The surface this binder must cover asks for two kinds of chemistry at once. One part is crowded with acidic side chains, another is greasy and aromatic, and a basic residue sits close to an acidic one between them. The target is a DUF3558 domain-containing protein from Nitrospira sp., and the binder is a 92-residue helical minibinder. Both chains are numbered sequentially.

Target sequence: MMSIICRVSIGLCLVSAWAWTPVHAAPQNLCALFTTSEVQTLLGTAVESGETAAMGTGCQWFGKDEESYAIIQAVGPDFWVDPQQAPGYEPIPKLGQSAYSHPDLEGGWRAMVLTPDAAISVVMIGETATRSNTISLVRQVQERRARGK

Starting binder sequence: MSEKRRKRKARAYIDLIIIYLNFMAAMRDKLEEAGADEEVLEAFDEFEEEVFETVEYAMEEPDDESIEELEEMAEELFDFLQDALEELEELQ

Predicted starting complex, target first:
Amino acid sequence: MMSIICRVSIGLCLVSAWAWTPVHAAPQNLCALFTTSEVQTLLGTAVESGETAAMGTGCQWFGKDEESYAIIQAVGPDFWVDPQQAPGYEPIPKLGQSAYSHPDLEGGWRAMVLTPDAAISVVMIGETATRSNTISLVRQVQERRARGK
Amino acid sequence: MSEKRRKRKARAYIDLIIIYLNFMAAMRDKLEEAGADEEVLEAFDEFEEEVFETVEYAMEEPDDESIEELEEMAEELFDFLQDALEELEELQ
């Protein structure tokens, strides 16, 4: 497994190094958008400090209950996909250019918002991970990112 | 790290890359519609298979090695999708 991935990936990676100008991916310190205390309130449990992830495009907070977590992410808008056939998909009206939510695989919710400068994604897992709370989170990410720009 | 924490860590990394996994599936169709060479499409399919194998293994066997492979694959996936996006833009 590892050797197959390395062989294929090495061949493709060499071409991308110099053609790659991430004009559409404007990384931000997403962990700074929320305090640990705010995320504790959101998840209903004590959380560890946020950890940057996915090469600076995301932040994750892990609950000290060893089950809960929250993830926020912003990537270039060209990465946007609207999976209208996803189980439990529901559009979110009047948010960004387009927005939707659907259940996550193991109990929880994902919410997505497309804006002119980003595709924004959030995931909530845990007892407080309702559709409503997850939509509230993605709305706040969009609003707070807009203020920081 | 406990088994429970490893399972959650693997899961969270998969949640971080799902936006890229969805994009990868959509990009395959876009490249084909734009007239990408068969070699490009075949390389795409081979890489996609490797990505899903890495994800599936980390879900089934979350340990230090599989999580490290998942994290390394996520970096490679991002680079690969940037290349695919540039290829699509050149074809259009």

On the target, E48, E51, D65, E66 and E67 supply negative charge, with F62 and Y69 beside them. V75, F79 and V81 form a nonpolar stretch, A54 and M55 a smaller one, and R110 lies near D104. The starting binder meets this surface mostly with helix 1, while helix 3 covers the edge around M55 and F79. The structures and the binding effects are all computed, not measured, and any of them may be mistaken. Each trial below is judged against the parent sequence, the best design reached so far.

Problem 1. On helix 3, the trial combines D to L at position 79, F to V at position 80 and E to R at position 89. How does the set compare with the parent sequence?

Solution. It is computed to be neutral, so the parent sequence stands. The binder's D79 has no steady target contact, and neither does L79. F80 also lacks one, whereas V80 touches the target's V8. E89 sits near the target's D78, like charge facing like, and R89 forms a salt bridge there instead. That swap is sound chemistry, but this edge may matter little to the predicted binding.

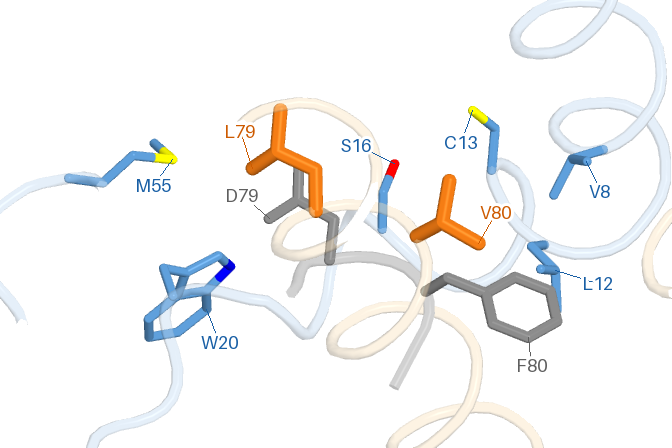
D79L and F80V in close-up, with old side chains gray, new ones orange and target residues, including V8 and M55, blue. The close-ups each come from a single predicted structure, whose polar contacts are dashed; the text goes by what most predictions agree on, which may be fewer bonds.

Problem 2. Now I to V at position 18 on helix 1 joins E to H at position 46 and F to D at position 47, both on helix 2. What is the predicted effect?

Solution. Binding is predicted to stay essentially level, and the parent sequence is kept. V18 still rests against the target's R110, as I18 does. H46 touches nothing steadily, like E46 before it. D47 gains contact with the target's I4, where F47 has none. An acidic side chain has little to offer isoleucine, which may be why the new contact brings no benefit.

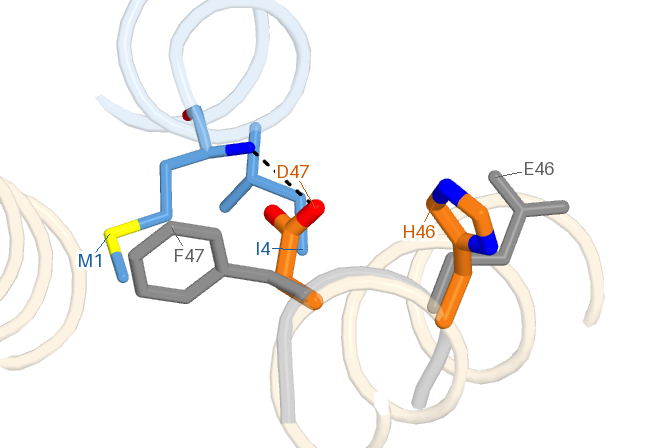
F47D and E46H near the target's M1 and I4, with the old binder laid onto the new pose.

Problem 3. Near the start of helix 1, one substitution is made alone: R to K at position 5. Is one basic side chain as good as the other here?

Solution. Yes, as far as the model can tell: the substitution is computed to be neutral and is not carried forward. R5 forms salt bridges with the target's E48 and E66. K5 keeps only its contact with E66, and the binder settles slightly differently. Lysine is still positively charged, so it probably still suits this acidic neighborhood.

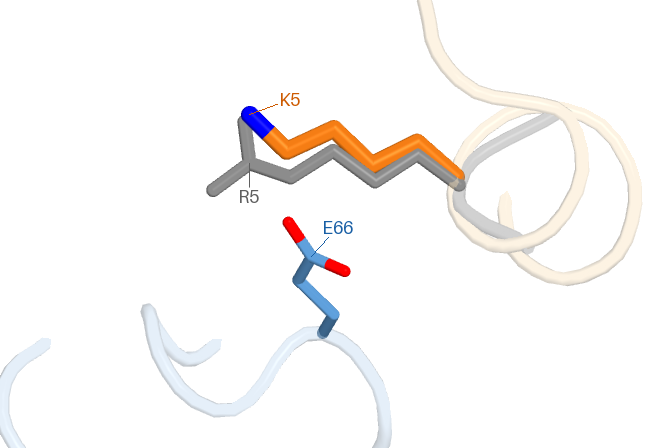
R5K beside the target's E66, with the old binder laid onto the new pose.

Problem 4. In the loop before helix 1, S to T at position 2 adds one methyl group. Does the parent sequence change?

Solution. It does not, because the substitution is predicted to make no real difference to binding. S2 and T2 both graze the target's E66, and the binder's K4 loses its contact with E67. A methyl group adds little where the side chain hardly meets the target.

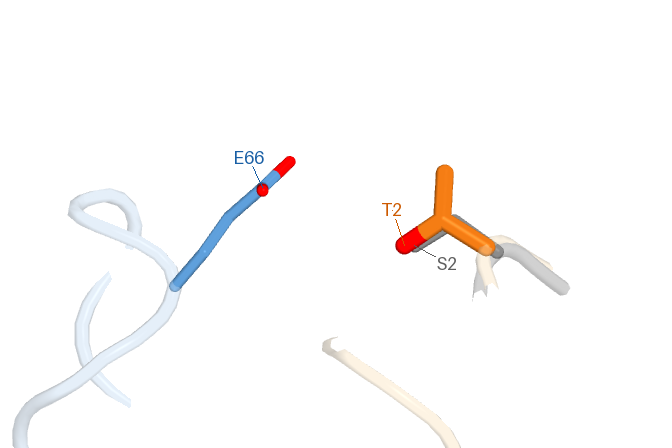
S2T in close-up beside the target's E66.

Problem 5. This trial places A to S at position 12 on helix 1 alongside E to Y at position 76 and E to F at position 86 on helix 3. Favorable or unfavorable?

Solution. The combination is computed to be unfavorable, and the parent sequence is retained. A12 lies against the target's F62 and Y69. S12 leaves both rings, touches A53 and hydrogen-bonds to the backbone of A54. Neither Y76 nor F86 makes a steady contact, and R5 trades its salt bridge with E66 for one with E51. Exchanging a nonpolar contact with two aromatic rings for a polar one may be costly, but the three substitutions are not separated.

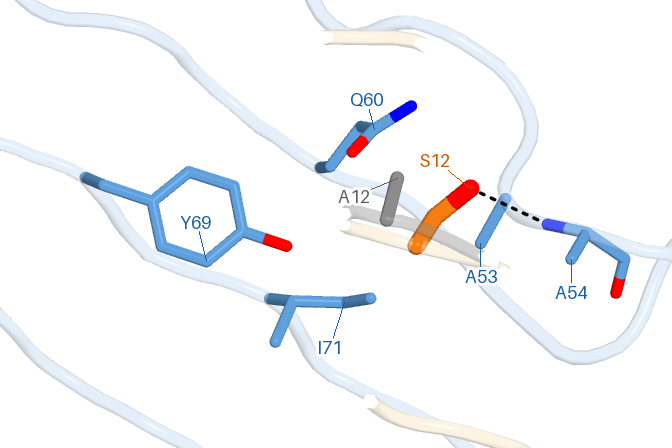
A12S among target residues A53, A54, Q60, Y69 and I71, with the old binder laid onto the new pose.

Problem 6. Three positions along helix 1 change together: K to R at position 9, Y to Q at position 20 and F to M at position 23. What does the model make of them?

Solution. The trio is predicted to boost binding, and it becomes the new parent sequence. K9 has no steady contact, while R9 forms a salt bridge with the target's E51 and touches F62. Y20 gives up V75 and F79, leaving Q20 only slight contact with A54 and Q73. M23 keeps F79 and V81 and adds V75. Elsewhere, Y13 now reaches the target's Q60. The new charge pair and the nonpolar contacts of M23 plausibly help, but no substitution can be credited alone.

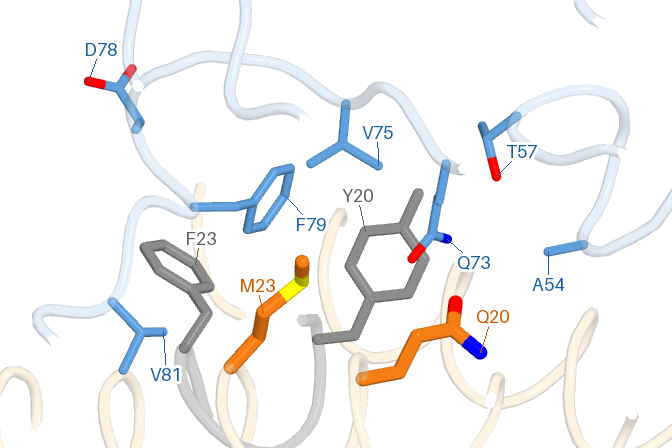
F23M and Y20Q beside target residues A54, T57, Q73, V75, D78, F79 and V81.

Problem 7. From the new parent sequence, F to Y at position 44 on helix 2 is combined with A to L at positions 74 and 84 on helix 3. Do the larger side chains pay off?

Solution. Together they are predicted to diminish binding, so none is kept. Neither position 44 nor position 84 has a steady target contact before or after. A74 touches the target's A54, and L74 does not. The binder also shifts, and Y13 loses Q60. Leucine's extra bulk may fit poorly at position 74, though the contacts do not settle which substitution is responsible.

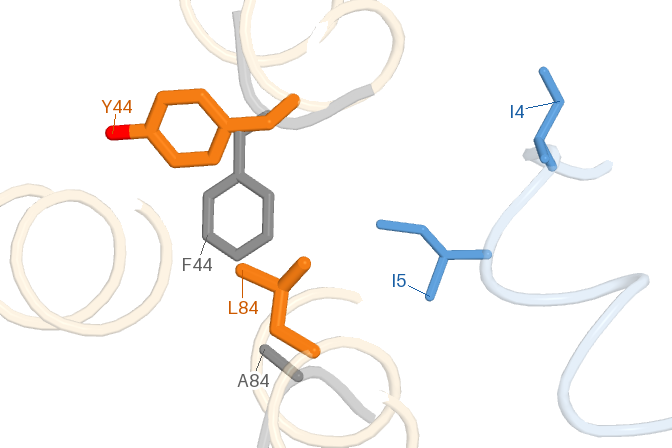
F44Y and A84L near the target's I4 and I5.

Problem 8. At position 4, near the start of helix 1, K to F is tested by itself. Can an aromatic ring replace the basic chain?

Solution. The substitution is computed to be unfavorable, and K4 stays in the parent sequence. K4 forms a salt bridge with the target's E67 and lies against E66, whereas F4 only brushes E66. R11 gains a salt bridge with E106, with no visible compensation. A purely nonpolar side chain likely has little to offer these glutamates.

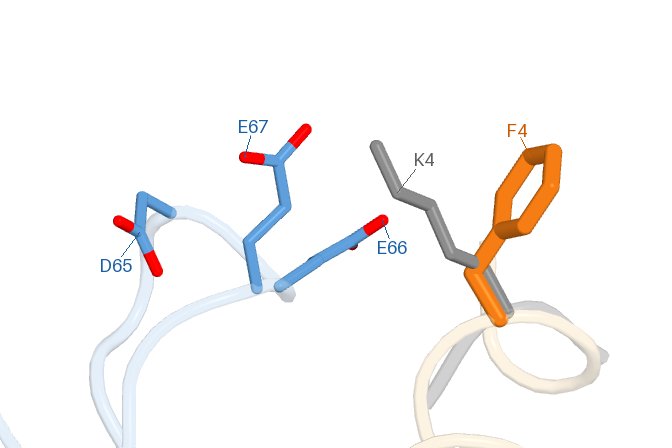
K4F beside the target's acidic residues D65, E66 and E67.

Problem 9. One substitution falls on each helix: N to Y at position 22, V to S at position 40 and E to Q at position 75. Where does the trial end up?

Solution. Below the parent sequence, which remains in place, since the set is predicted to diminish binding. Y22 looks productive, with contacts to the target's V81 and P83 and a hydrogen bond to H102, where N22 only grazes V81. S40 touches nothing steadily. Q75 keeps M55 but loses A54. As the binder shifts, Y13 loses Q60, L16 loses Q73 and M23 loses V81. Those losses may outweigh what the tyrosine gains.

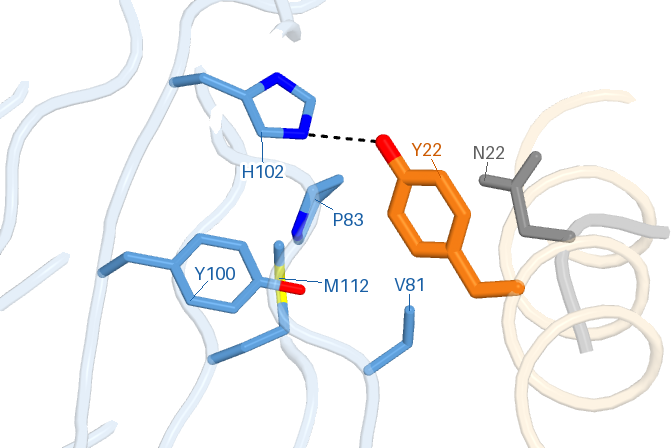
N22Y beside target residues V81, P83, Y100, H102 and M112.

Problem 10. Position 13, on helix 1, goes from Y to V with nothing else altered. How much rides on the aromatic side chain?

Solution. A great deal, by this prediction: the substitution is computed to be strongly unfavorable and is rejected. Y13 lies against the target's Q60, and V13 makes no steady contact. L16 also loses Q73, M23 loses V81 and E75 loses A54. Valine is much smaller and has no hydroxyl, so it probably cannot fill the tyrosine's place.

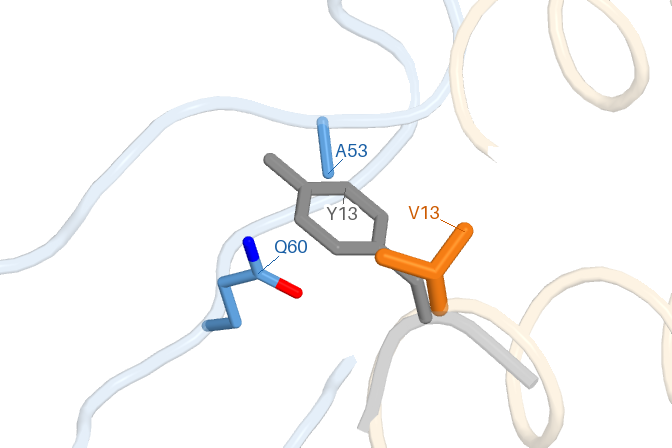
Y13V in close-up, with the target's A53 and Q60.

Problem 11. On helix 2, E to Y at position 39 exchanges a charge for an aromatic ring. Is binding predicted to move?

Solution. Hardly at all; the substitution is computed to be neutral, and the parent sequence is unchanged. E39 only skims the target's I5, and Y39 has no steady contact. R11 gains a salt bridge with E106, while M23 loses V81 and D79 loses M55. Position 39 seems too peripheral for its side chain to matter much.

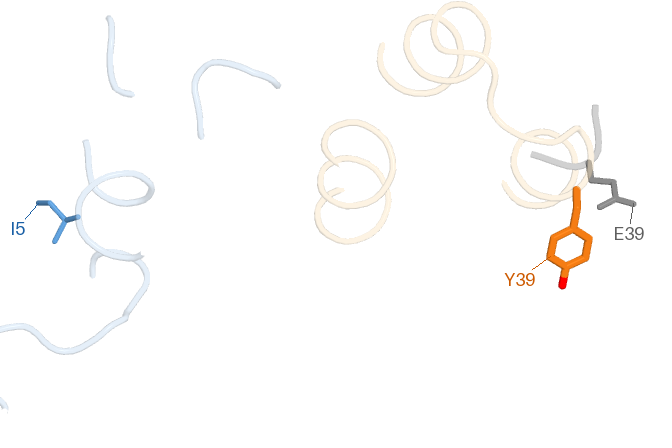
E39Y near the target's I5.

Problem 12. Q to I at position 20 on helix 1 is paired with L to A at position 81 and A to F at position 84 on helix 3. What happens to the nonpolar side of the interface?

Solution. The trio is predicted to diminish binding severely, so the parent sequence holds. I20 gains the target's F79, where Q20 has only slight contact with A54 and Q73. F84 reaches I5, a contact A84 lacks. Against that, L81 lies on F79 and A81 scarcely meets it. R5 loses E66 and R8 its salt bridge with D65. Trimming leucine to alanine removes nonpolar surface beside an aromatic ring, a likely cost, but the substitutions remain entangled.

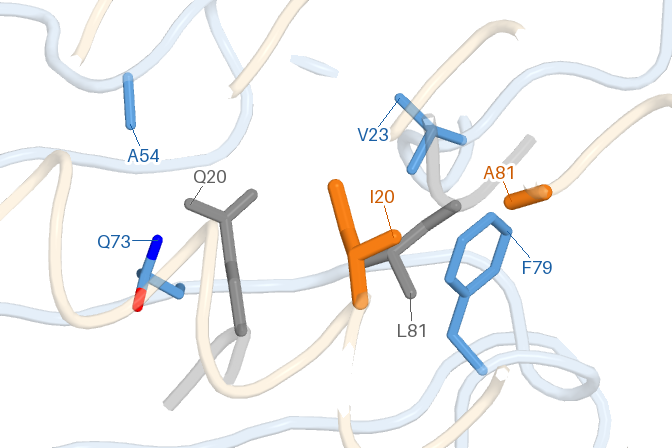
Q20I and L81A beside the target's V23, A54, Q73 and F79.

Problem 13. On helix 3, E to Y at position 75 is made alone. Does this position favor charge or an aromatic ring?

Solution. Neither, measurably: the substitution is computed to be neutral and is not adopted. E75 touches the target's A54 and M55, and Y75 keeps M55 only. R11 gains a salt bridge with E106. Contact with M55 is available to either side chain, which may explain the tolerance.

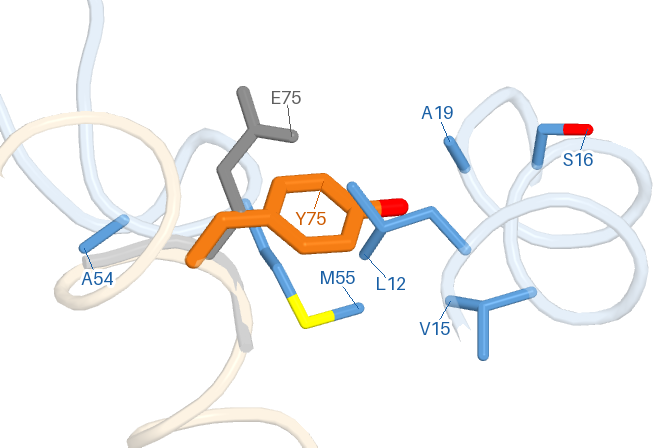
E75Y near target residues L12, V15, S16, A19, A54 and M55.

Problem 14. Two charged positions on helix 1 change, R to K at position 11 and D to H at position 15, along with E to A at position 90 on helix 3. How does the trial fare?

Solution. The set is computed to be strongly unfavorable, and the parent sequence survives intact. K11 keeps a salt bridge, now with the target's E106 rather than D104. D15 pairs with R110 and hydrogen-bonds to Y69. H15 retains the Y69 bond and adds one to D104, but loses the salt bridge with R110. Position 90 has no steady contact either way. Losing the acid that faces R110 is a plausible cause, though D15H is not tested alone.

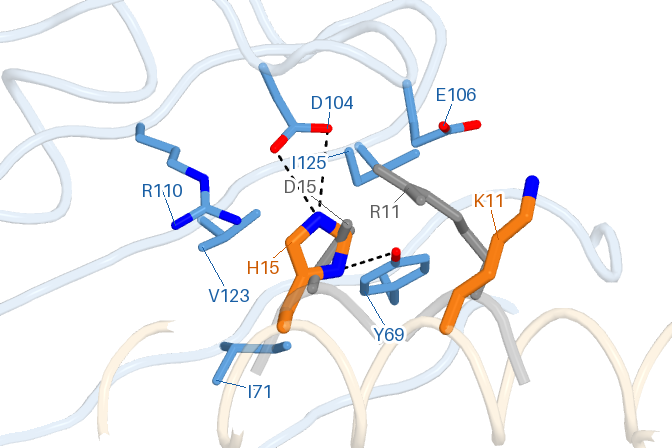
D15H and R11K among target residues Y69, I71, D104, E106, R110, V123 and I125.

Problem 15. At position 18 on helix 1, I to D is the only substitution. Does an acidic side chain belong here?

Solution. It is predicted to boost binding, and D18 enters the parent sequence. I18 only grazes the target's R110, while D18 forms a salt bridge with it. R11 also gains a salt bridge with E106, and D79 loses M55. The attraction between opposite charges is the likely reason, since this is the only substitution made.

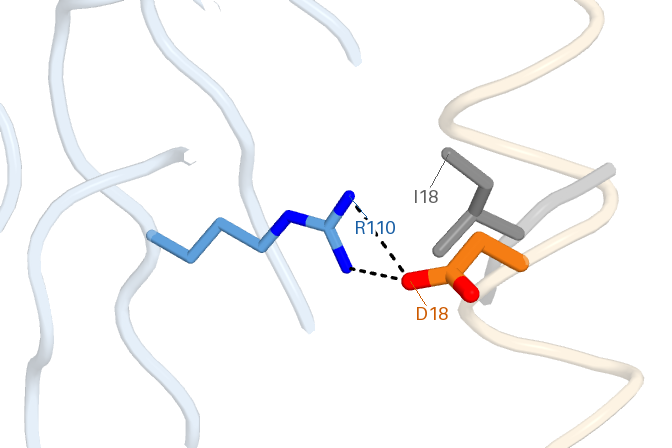
I18D in close-up beside the target's R110.

Problem 16. With D18 in place, K to H at position 4, E to Q at position 50 and E to W at position 86 are tried together. Is there a net change?

Solution. None of note: the trio is computed to be neutral, and the parent sequence stays. K4 has its salt bridge with the target's E67, whereas H4 hydrogen-bonds to the backbone of E66. Positions 50 and 86 have no steady contact before or after. Histidine's hydrogen bond may make up for the lost salt bridge.

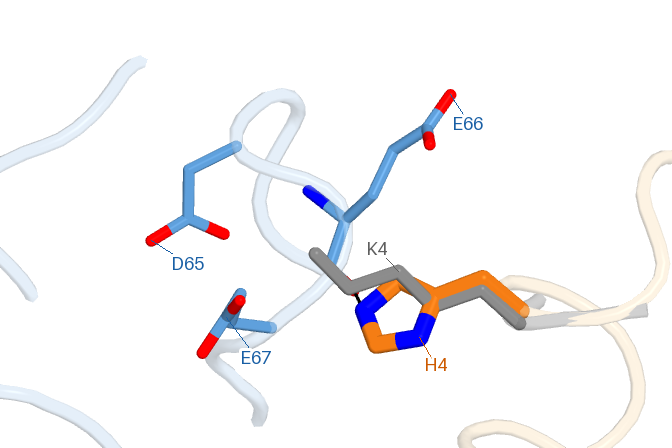
K4H beside the target's D65, E66 and E67.

Problem 17. Three substitutions cluster near the start of the binder: S to G at position 2, K to Y at position 4 and R to H at position 11. Does the parent sequence give way?

Solution. No; binding is predicted to be essentially unaffected. G2 loses a slight contact with the target's E66, and Y4 only skims that residue. R11 gives up its salt bridge with E106, while H11 touches Y69 and hydrogen-bonds to it through its own backbone. R5 loses E66 and R8 loses its salt bridge with D65. The contacts do not explain why so many losses cost so little.

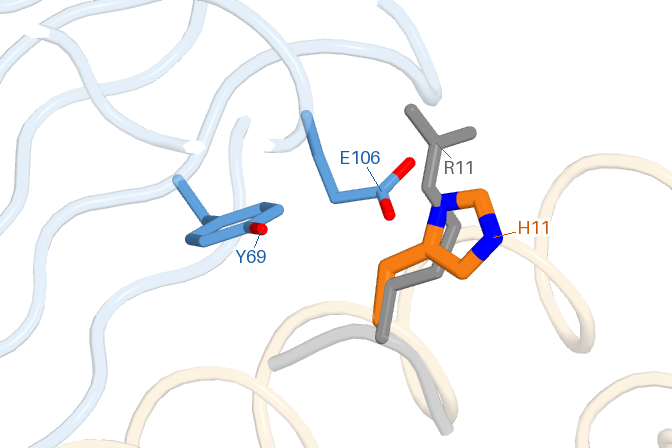
R11H beside the target's Y69 and E106.

The best design overall is therefore the parent sequence left after trial 15, carrying K9R, I18D, Y20Q and F23M. Its computed improvement over the starting binder is large.

Final binder sequence: MSEKRRKRRARAYIDLIDIQLNMMAAMRDKLEEAGADEEVLEAFDEFEEEVFETVEYAMEEPDDESIEELEEMAEELFDFLQDALEELEELQ

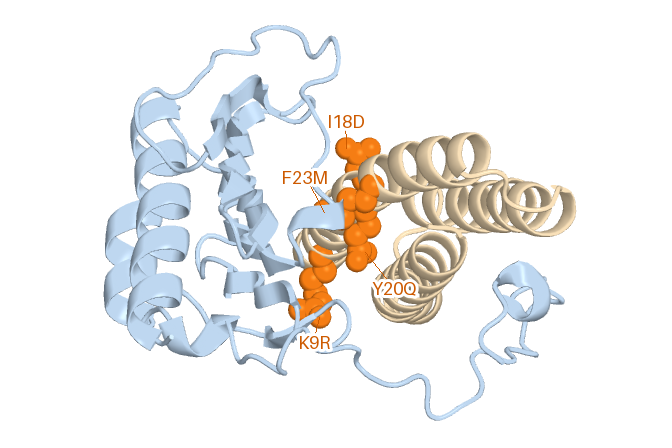
The whole final complex, with the target pale blue, the binder pale orange and the side chains that differ from the start shown as orange spheres.

What does this target want from a binder? The predictions favor a first helix that matches charge with opposite charge and keeps nonpolar side chains for the greasy stretch. The clearest lessons come from single substitutions. Position 13 wants tyrosine, near the target's Q60, and valine is a poor substitute. Position 18 favors aspartate, facing R110. Position 4 accepts lysine, and histidine or tyrosine in combined trials, but phenylalanine is unfavorable beside E66 and E67. Position 5 tolerates either arginine or lysine.

Other lessons are less certain because substitutions came together. Arginine at position 9, facing E51, and methionine at position 23, against V75, F79 and V81, belong to a favorable set. Alanine at position 12, aspartate at position 15 and leucine at position 81 look worth keeping, since each was replaced only in an unfavorable set. Positions 39 and 75 tolerate change when altered alone. The predictions advise against shrinking side chains that fill the interface, removing the acids that face R110, or trusting a new contact that costs several established ones.